# Nanobody variants against a RelE/ParE family toxin

The target was a type II toxin-antitoxin system RelE/ParE family toxin from Bacteroidota.

Target sequence: MDYIIEFADKAQFELFDGWSWYEMQQTGLGNRFEDEVYKKIEQVRKNPLFYMVVGKHRQANTEVFPYVIVFRIEKKRNVIWIASIFHTSRHPKRKNR

Starting nanobody, numbered sequentially along the chain: QVQLVESGGGLVQAGGSLRLSCAASGRPSSIDAYGWFRQAPGKEREIVGAIDSKWGLLYYADSVRGRVTISRDYAQNTVYLQMNSLKPEDTAVYYCAANNGPRISILQIPRDRDYWGQGTQVTVSS

Co-folded model of the target and the binder:
């Protein structure tokens, strides 16, 4: 299926916030971070069922940066819905075990 | 700097098709995402769809999904919006926008950081 991508408002904010933080550390690092997130989203779009179900969503890890992409498949709308993009260590909420 | 020029607008009958073009010049290799927006008289400007420059990930607004396609000619630095099954409510000025990071901000309309074309009118008659 040729899915399109939608981002929840929270995911849009989280991605922008991460970009901004890395860009403040080093010019261009924010762009590298976002590129890695988009790279993983493209992998998810191509084979979304590969990724493990966690509750009502699925999760994919970025490879270079320690972020988790939380998504679901909305088949009726032909959409991969990106619910959240968060850093595994920066927010002390429970990580997926 | 980046300059964007839209073309391809015009008058079309309901059910018809148009292809809009957005040619980028100046420093187009610095563009991380492109977006198509539209504004009908008396309404807020709204996103139609977007594409990132590197991975080609696509977004389409619900109101146009299934009726539009965004594509790129990488060699000519041009982004297209193919619109099919046009309706009178698609009548608007259509704008091309681009940004230089973060890609995600193309889905929202940050006022001062994005590049915008001057727009091309699309009129769909019944």
């Amino acid at each position: 299926m040729d899915y399109i991508i939608e981002f929840a408002d929270k995911a849009q904010f989280e991605l922008f916030d991460g970009w901004s933080w890395y860009e403040m550390q080093q010019t261009g690092l924010g762009n590298r971070f976002e590129d890695e997130v988009y790279k993983k989203i493209e992998q998810v779009r191509k084979n979304p069922l590969f990724y493990m179900v966690v509750g009502k969503h699925r999760q994919a890890n970025t490879e270079v940066f320690p972020y988790v992409i939380v998504f679901r498949i909305e088949k009726k709308r032909n959409v991969i819905w990106i619910a959240s993009i968060f850093h595994t260590s920066r927010h002390p909420k429970r990580k997926n075990r | 700097q980046v300059q964007l020029v839209e073309s391809g607008g015009g008058l079309v009958q309901a059910g018809g098709s148009l292809r809009l073009s957005c040619a980028a010049s100046g420093r187009p290799s610095s563009i991380d995402a492109y977006g198509w927006f539209r504004q009908a008289p008396g309404k807020e400007r709204e996103i139609v769809g977007a594409i990132d420059s590197k991975w080609g990930l696509l977004y389409y607004a619900d109101s146009v999904r299934g009726r539009v396609t965004i594509s790129r000619d990488y060699a000519q630095n041009t982004v297209y919006l193919q619109m099919n099954s046009l309706k009178p409510e698609d009548t608007a000025v259509y704008y091309c926008a681009a940004n230089n990071g973060p890609r995600i901000s193309i889905l929202q309309i940050p006022r001062d950081r994005d590049y915008w074309g001057q727009g091309t009118q699309v009129t769909v008659s019944s």

All structures and binding outcomes were computed, and none was measured.

## W55R+L57F+I104W

The W55R+L57F+I104W variant, set against the starting nanobody, was predicted to be a much stronger binder. In CDR2, Phe57 kept the leucine's contacts with target Ile5, Tyr38, Ile41 and Glu42 and also reached Phe7. Arg55 retained only the contact with target Tyr38, and both it and binder Lys54 lost hold of target Asp35. In CDR3, Trp104 lay against target Phe7 and Leu15 and hydrogen-bonded to Tyr38, giving up the isoleucine's contacts with Gln12, Phe16 and Glu34.

Binder Leu58 gained a backbone hydrogen bond to target Phe7, and binder Tyr59 a hydrogen bond to target Asp9. The larger rings may have filled the nonpolar surface between strand and helices better, although this variant could not separate the mutations. It became the current lead.

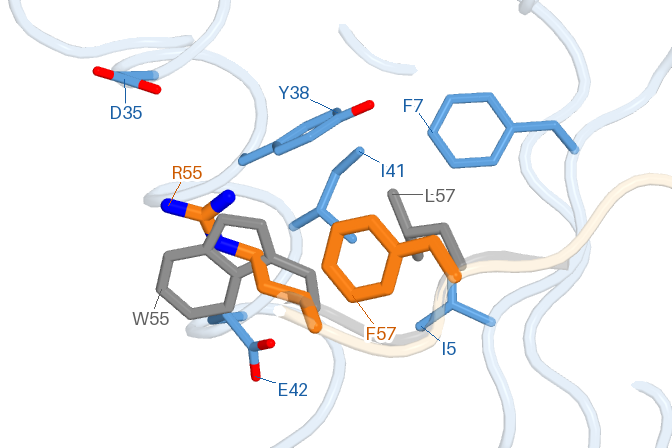
L57F and W55R near target Phe7, Asp35 and Tyr38, with the old binder laid onto the new pose (old side chains gray, new ones orange, target residues blue). In every panel, a dashed line is a polar contact in that particular model; the description keeps to bonds found in a majority of the models.

## Y59R+P102T+Q108K

The predicted outcome of Y59R+P102T+Q108K for target engagement was a loss. Arg59 replaced the tyrosine's hydrogen bond to target Asp9 with a salt bridge but no longer touched Ala8. In CDR3, Pro102 had rested on target Phe16 and Trp19, and Gln108 had contacted Gln12 and Phe16, whereas neither replacement held a stable contact. The new charge pair apparently did not offset the other changes.

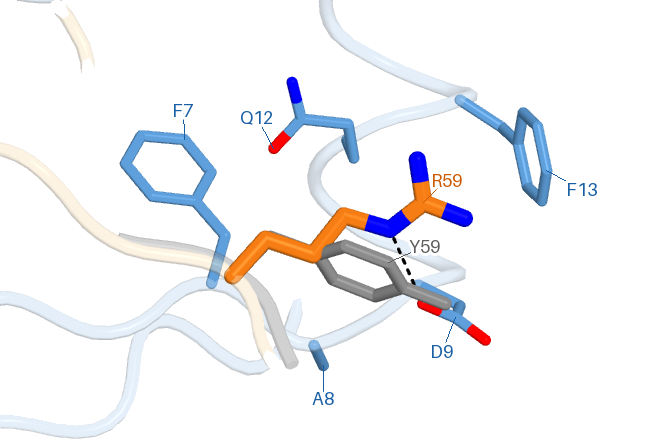
Y59R beside target Ala8, Asp9 and Gln12.

## F57S+L58Q+L107F

When F57S+L58Q+L107F was assessed, the binder was predicted to underperform the current lead by a wide margin. It could not be placed reliably on the target. Ser57 removed the ring from a largely hydrophobic site, Gln58 altered a residue paired with the target strand, and Phe107 enlarged a CDR3 side chain beside target Gln12. Any of these could have contributed.

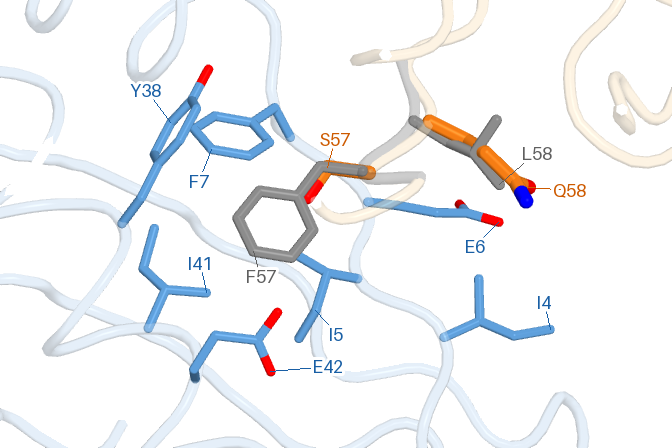
F57S and L58Q laid onto the earlier design's pose, near target Ile5, Phe7, Tyr38 and Ile41.

## R55Q

The R55Q variant, compared with the current lead, was a far weaker binder in the prediction. No dependable binding mode emerged. Arg55 had lain against target Tyr38, on a helix that also carries Asp35 and Glu42. The shorter, neutral glutamine may have lacked the reach or charge suited to this acidic surface.

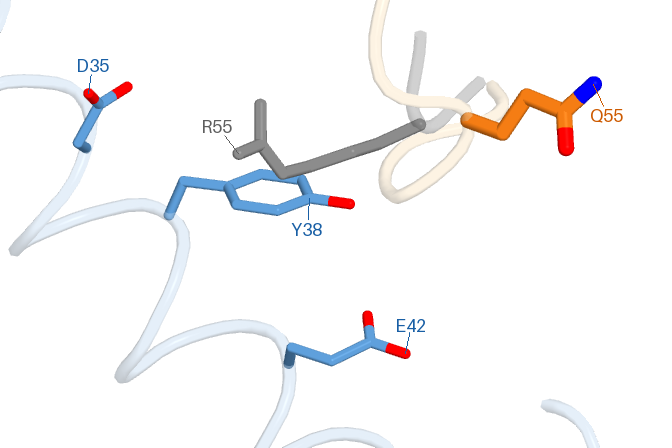
R55Q with target Asp35, Tyr38 and Glu42.

## L58T

For target engagement, the computed outcome of L58T was a large loss. Leu58 had formed backbone hydrogen bonds with target Ile5 and Phe7, but the variant's placement was uncertain. Threonine can make the same backbone bonds, so its polarity or branching at the β-carbon may have been responsible.

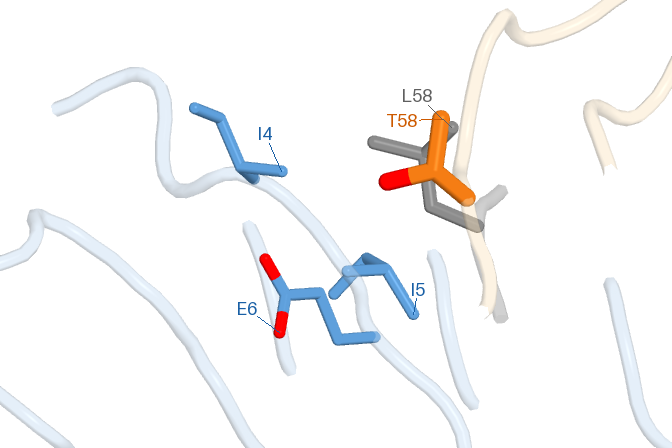
L58T laid onto the earlier design's pose, beside target Ile4, Ile5 and Glu6.

## F57L

With F57L, the binder was expected to fall far short of the current lead. Restoring the original leucine left no well-defined complex. This reversion showed that the lead depended on Phe57, probably because the ring spanned the space from target Ile5 and Phe7 to Tyr38 and Ile41 more fully.

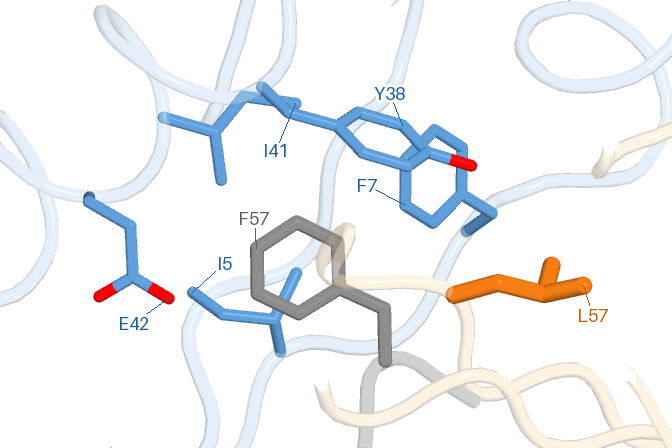
F57L laid onto the earlier design's pose, among target Ile5, Phe7, Tyr38, Ile41 and Glu42.

## R111L

The R111L variant and the current lead were modelled as roughly equivalent binders. Neither side chain at this CDR3 position touched the target consistently. The hydrogen bond from binder Trp104 to target Tyr38 disappeared at no evident cost. The mutation was not carried forward.

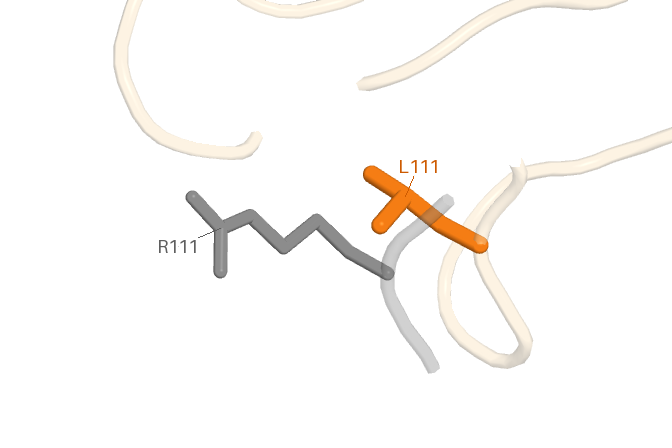
R111L, with the old binder laid onto the new pose and no target residue close enough to draw.

## L58I

The outcome of L58I was a large loss in predicted engagement. Ile58 preserved the backbone bonds to target Ile5 and Phe7, and binder Arg55 gained a backbone hydrogen bond with target Arg45. However, binder Arg103 lost its salt bridges to target Glu34 and Asp35, and binder Pro102 left target Trp19. The β-branched side chain may have shifted the nanobody enough to loosen CDR3.

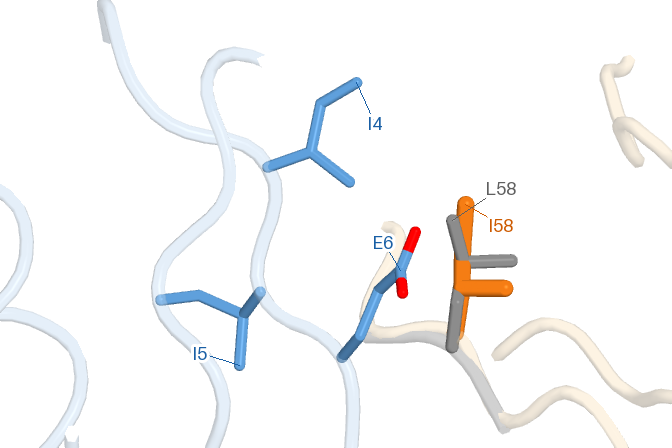
L58I next to target Ile4, Ile5 and Glu6.

## L58V+Y59K+P102N

On assessment, L58V+Y59K+P102N was predicted to perform far below the current lead. The variant had no reliable position on the target. It altered the strand-pairing residue, removed the tyrosine that covered target Ala8, Asp9 and Gln12, and replaced the proline beside target Phe16 and Trp19. Their separate effects could not be distinguished here.

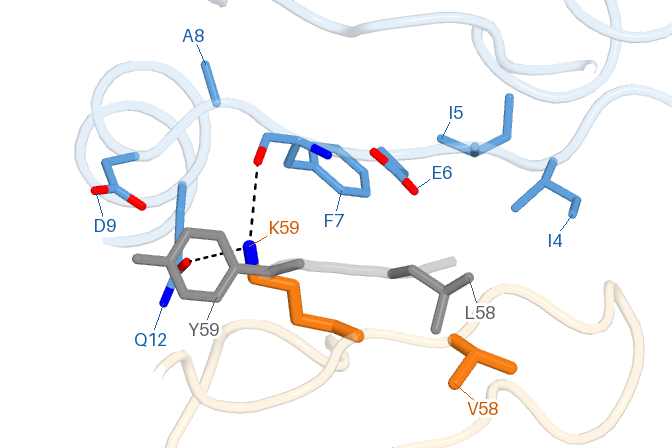
Y59K and L58V along target Ile4 to Asp9 and Gln12.

## D52T+L107K+Q108N

The D52T+L107K+Q108N variant was predicted to bind more weakly than the current lead. In CDR2, Thr52 settled against target Tyr38, which the aspartate had only grazed. Lys107 contacted target Phe13 instead of Gln12, and Asn108 kept Phe16 but lost the glutamine's hydrogen bond to Gln12. Binder Phe57 also left target Glu42, and framework Arg65 lost a salt bridge to target Glu74. These losses may have outweighed the gains, which included a backbone hydrogen bond between binder Trp104 and target Gln12.

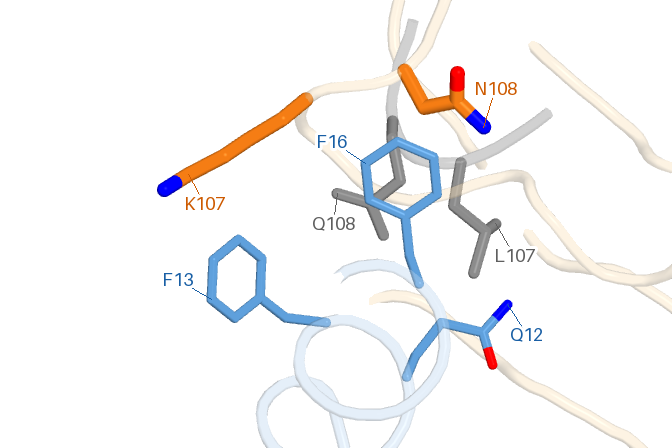
Q108N and L107K near target Gln12, Phe13 and Phe16.

## R55M+Y59I+Q108Y

The modelled effect of R55M+Y59I+Q108Y on engagement was a loss. Met55 touched target Glu42 rather than Tyr38. Ile59 lay against target Phe7 and Gln12 but could not hydrogen-bond to Asp9. Tyr108 kept a hydrogen bond to target Gln12 and exchanged Phe16 for Phe13. Removing the charge at binder position 55 and the hydroxyl at 59 plausibly cost more than the new nonpolar contacts returned.

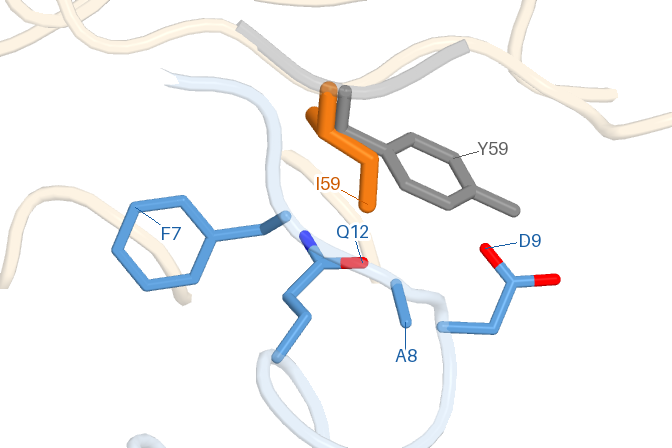
Y59I with target Phe7, Ala8, Asp9 and Gln12.

## L58V

Assessed alone, L58V underperformed the current lead in the prediction. Val58 kept both backbone bonds and added a contact with target Glu6, so the contacts did not explain the decline. It was milder than with threonine or isoleucine, but all three were β-branched, suggesting that leucine's shape fitted better.

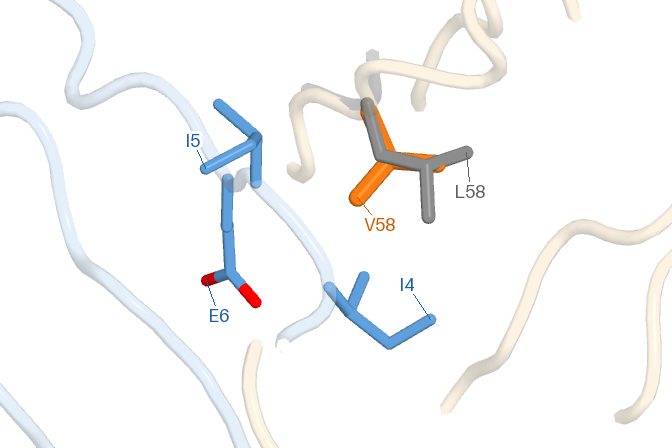
L58V beside target Ile4, Ile5 and Glu6.

## Y59K

The Y59K variant, set against the current lead, was a much weaker predicted binder. Although lysine could in principle pair with target Asp9, no convincing complex was obtained. Tyr59 probably suited the site by combining a hydrogen bond to that aspartate with a flat ring against target Ala8 and Gln12.

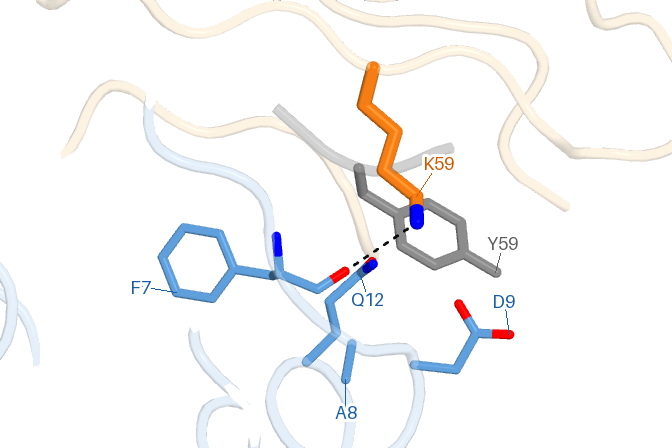
Y59K near target Phe7, Ala8, Asp9 and Gln12.

## P102D

The computed outcome of P102D for target engagement was an improvement. Asp102 gave up the proline's contacts with target Phe16 and Trp19 and made no lasting ones itself, and binder Trp104 lost its hydrogen bond to target Tyr38. The gains lay in CDR2, where Arg55 formed a backbone hydrogen bond with target Arg45, Leu58 reached target Ile4, and Tyr59 reached target Phe7. The benefit was probably indirect, perhaps through a change in CDR3 conformation. This variant became the current lead.

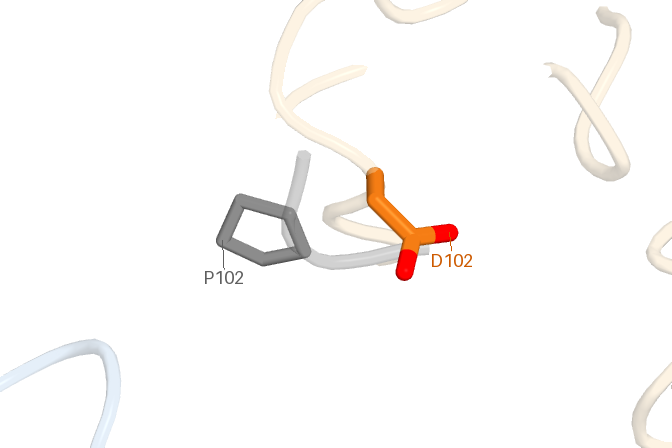
P102D, with the old binder laid onto the new pose and no target residue near enough to show.

## Q108T

With Q108T added, the binder was predicted to outperform the current lead. In that design, Gln108 only brushed target Gln12 and Phe16, whereas Thr108 sat against Gln12. A compact side chain with less freedom to order may have fitted this helix more readily. The mutation was carried forward.

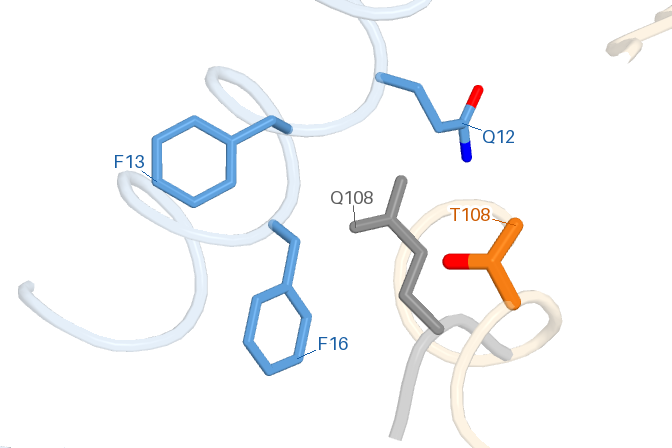
Q108T beside target Gln12, Phe13 and Phe16.

## R55T

The R55T variant was expected to be a far weaker binder than the current lead. Thr55 kept neither the arginine's contact with target Tyr38 nor its backbone hydrogen bond with Arg45. Binder Gly56 also lost its backbone bond to target Ile5, and binder Leu58 drew away from target Ile4 and Glu6. Arg55 therefore appeared to help hold CDR2 against the target strand.

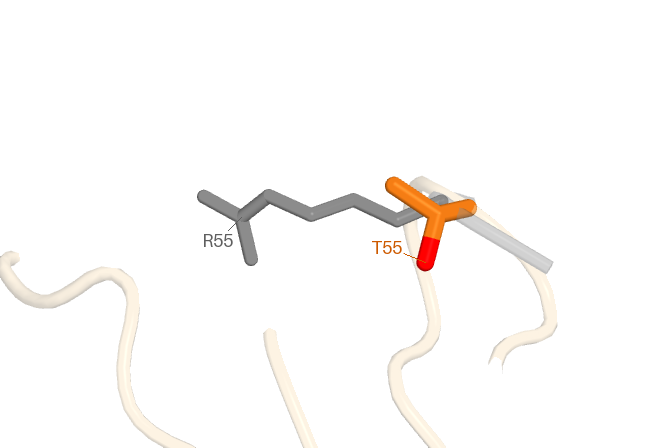
R55T, with the old binder laid onto the new pose and no target residue within drawing range.

## Final design and target preferences

The best design carried W55R+L57F+P102D+I104W+Q108T. It was predicted to bind far better than the starting nanobody, with a confidently modelled interface.

Final sequence: QVQLVESGGGLVQAGGSLRLSCAASGRPSSIDAYGWFRQAPGKEREIVGAIDSKRGFLYYADSVRGRVTISRDYAQNTVYLQMNSLKPEDTAVYYCAANNGDRWSILTIPRDRDYWGQGTQVTVSS

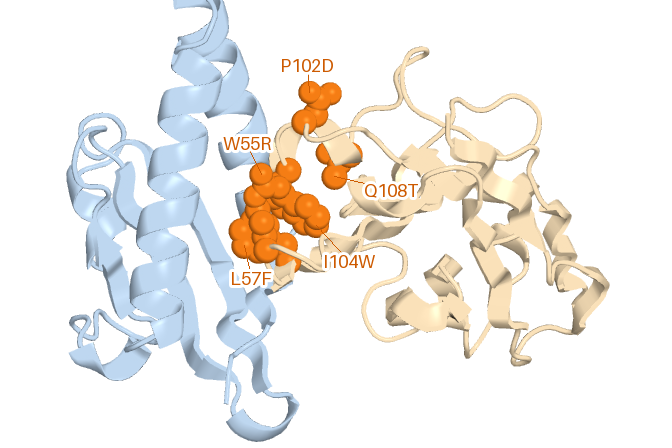
The final complex, with the target pale blue, the binder pale orange and side chains that differ from the start as orange spheres.

The predictions favored a CDR2 whose backbone paired, through Gly56 and Leu58, with the target strand at Ile5 and Phe7. This loop did best with a long, positive Arg55 against target Tyr38, an aromatic Phe57 between strand and helix, leucine at 58, and Tyr59 hydrogen-bonded to target Asp9. Framework Arg65 added a salt bridge to target Glu6.

In CDR3, the favored design paired Arg103 with target Asp35 and set the bulky Trp104 among target Phe7, Gln12 and Tyr38, although neither position was tested alone. Binder Ser105, Ile106 and Ile109 covered target Leu15, Phe16 and Trp19. Aspartate was preferred to proline at binder position 102, and the small threonine to glutamine at 108, while position 111 tolerated leucine.

The predictions argued against shorter, neutral residues at binder position 55, loss of the ring at 57 or 59, and β-branched residues at 58.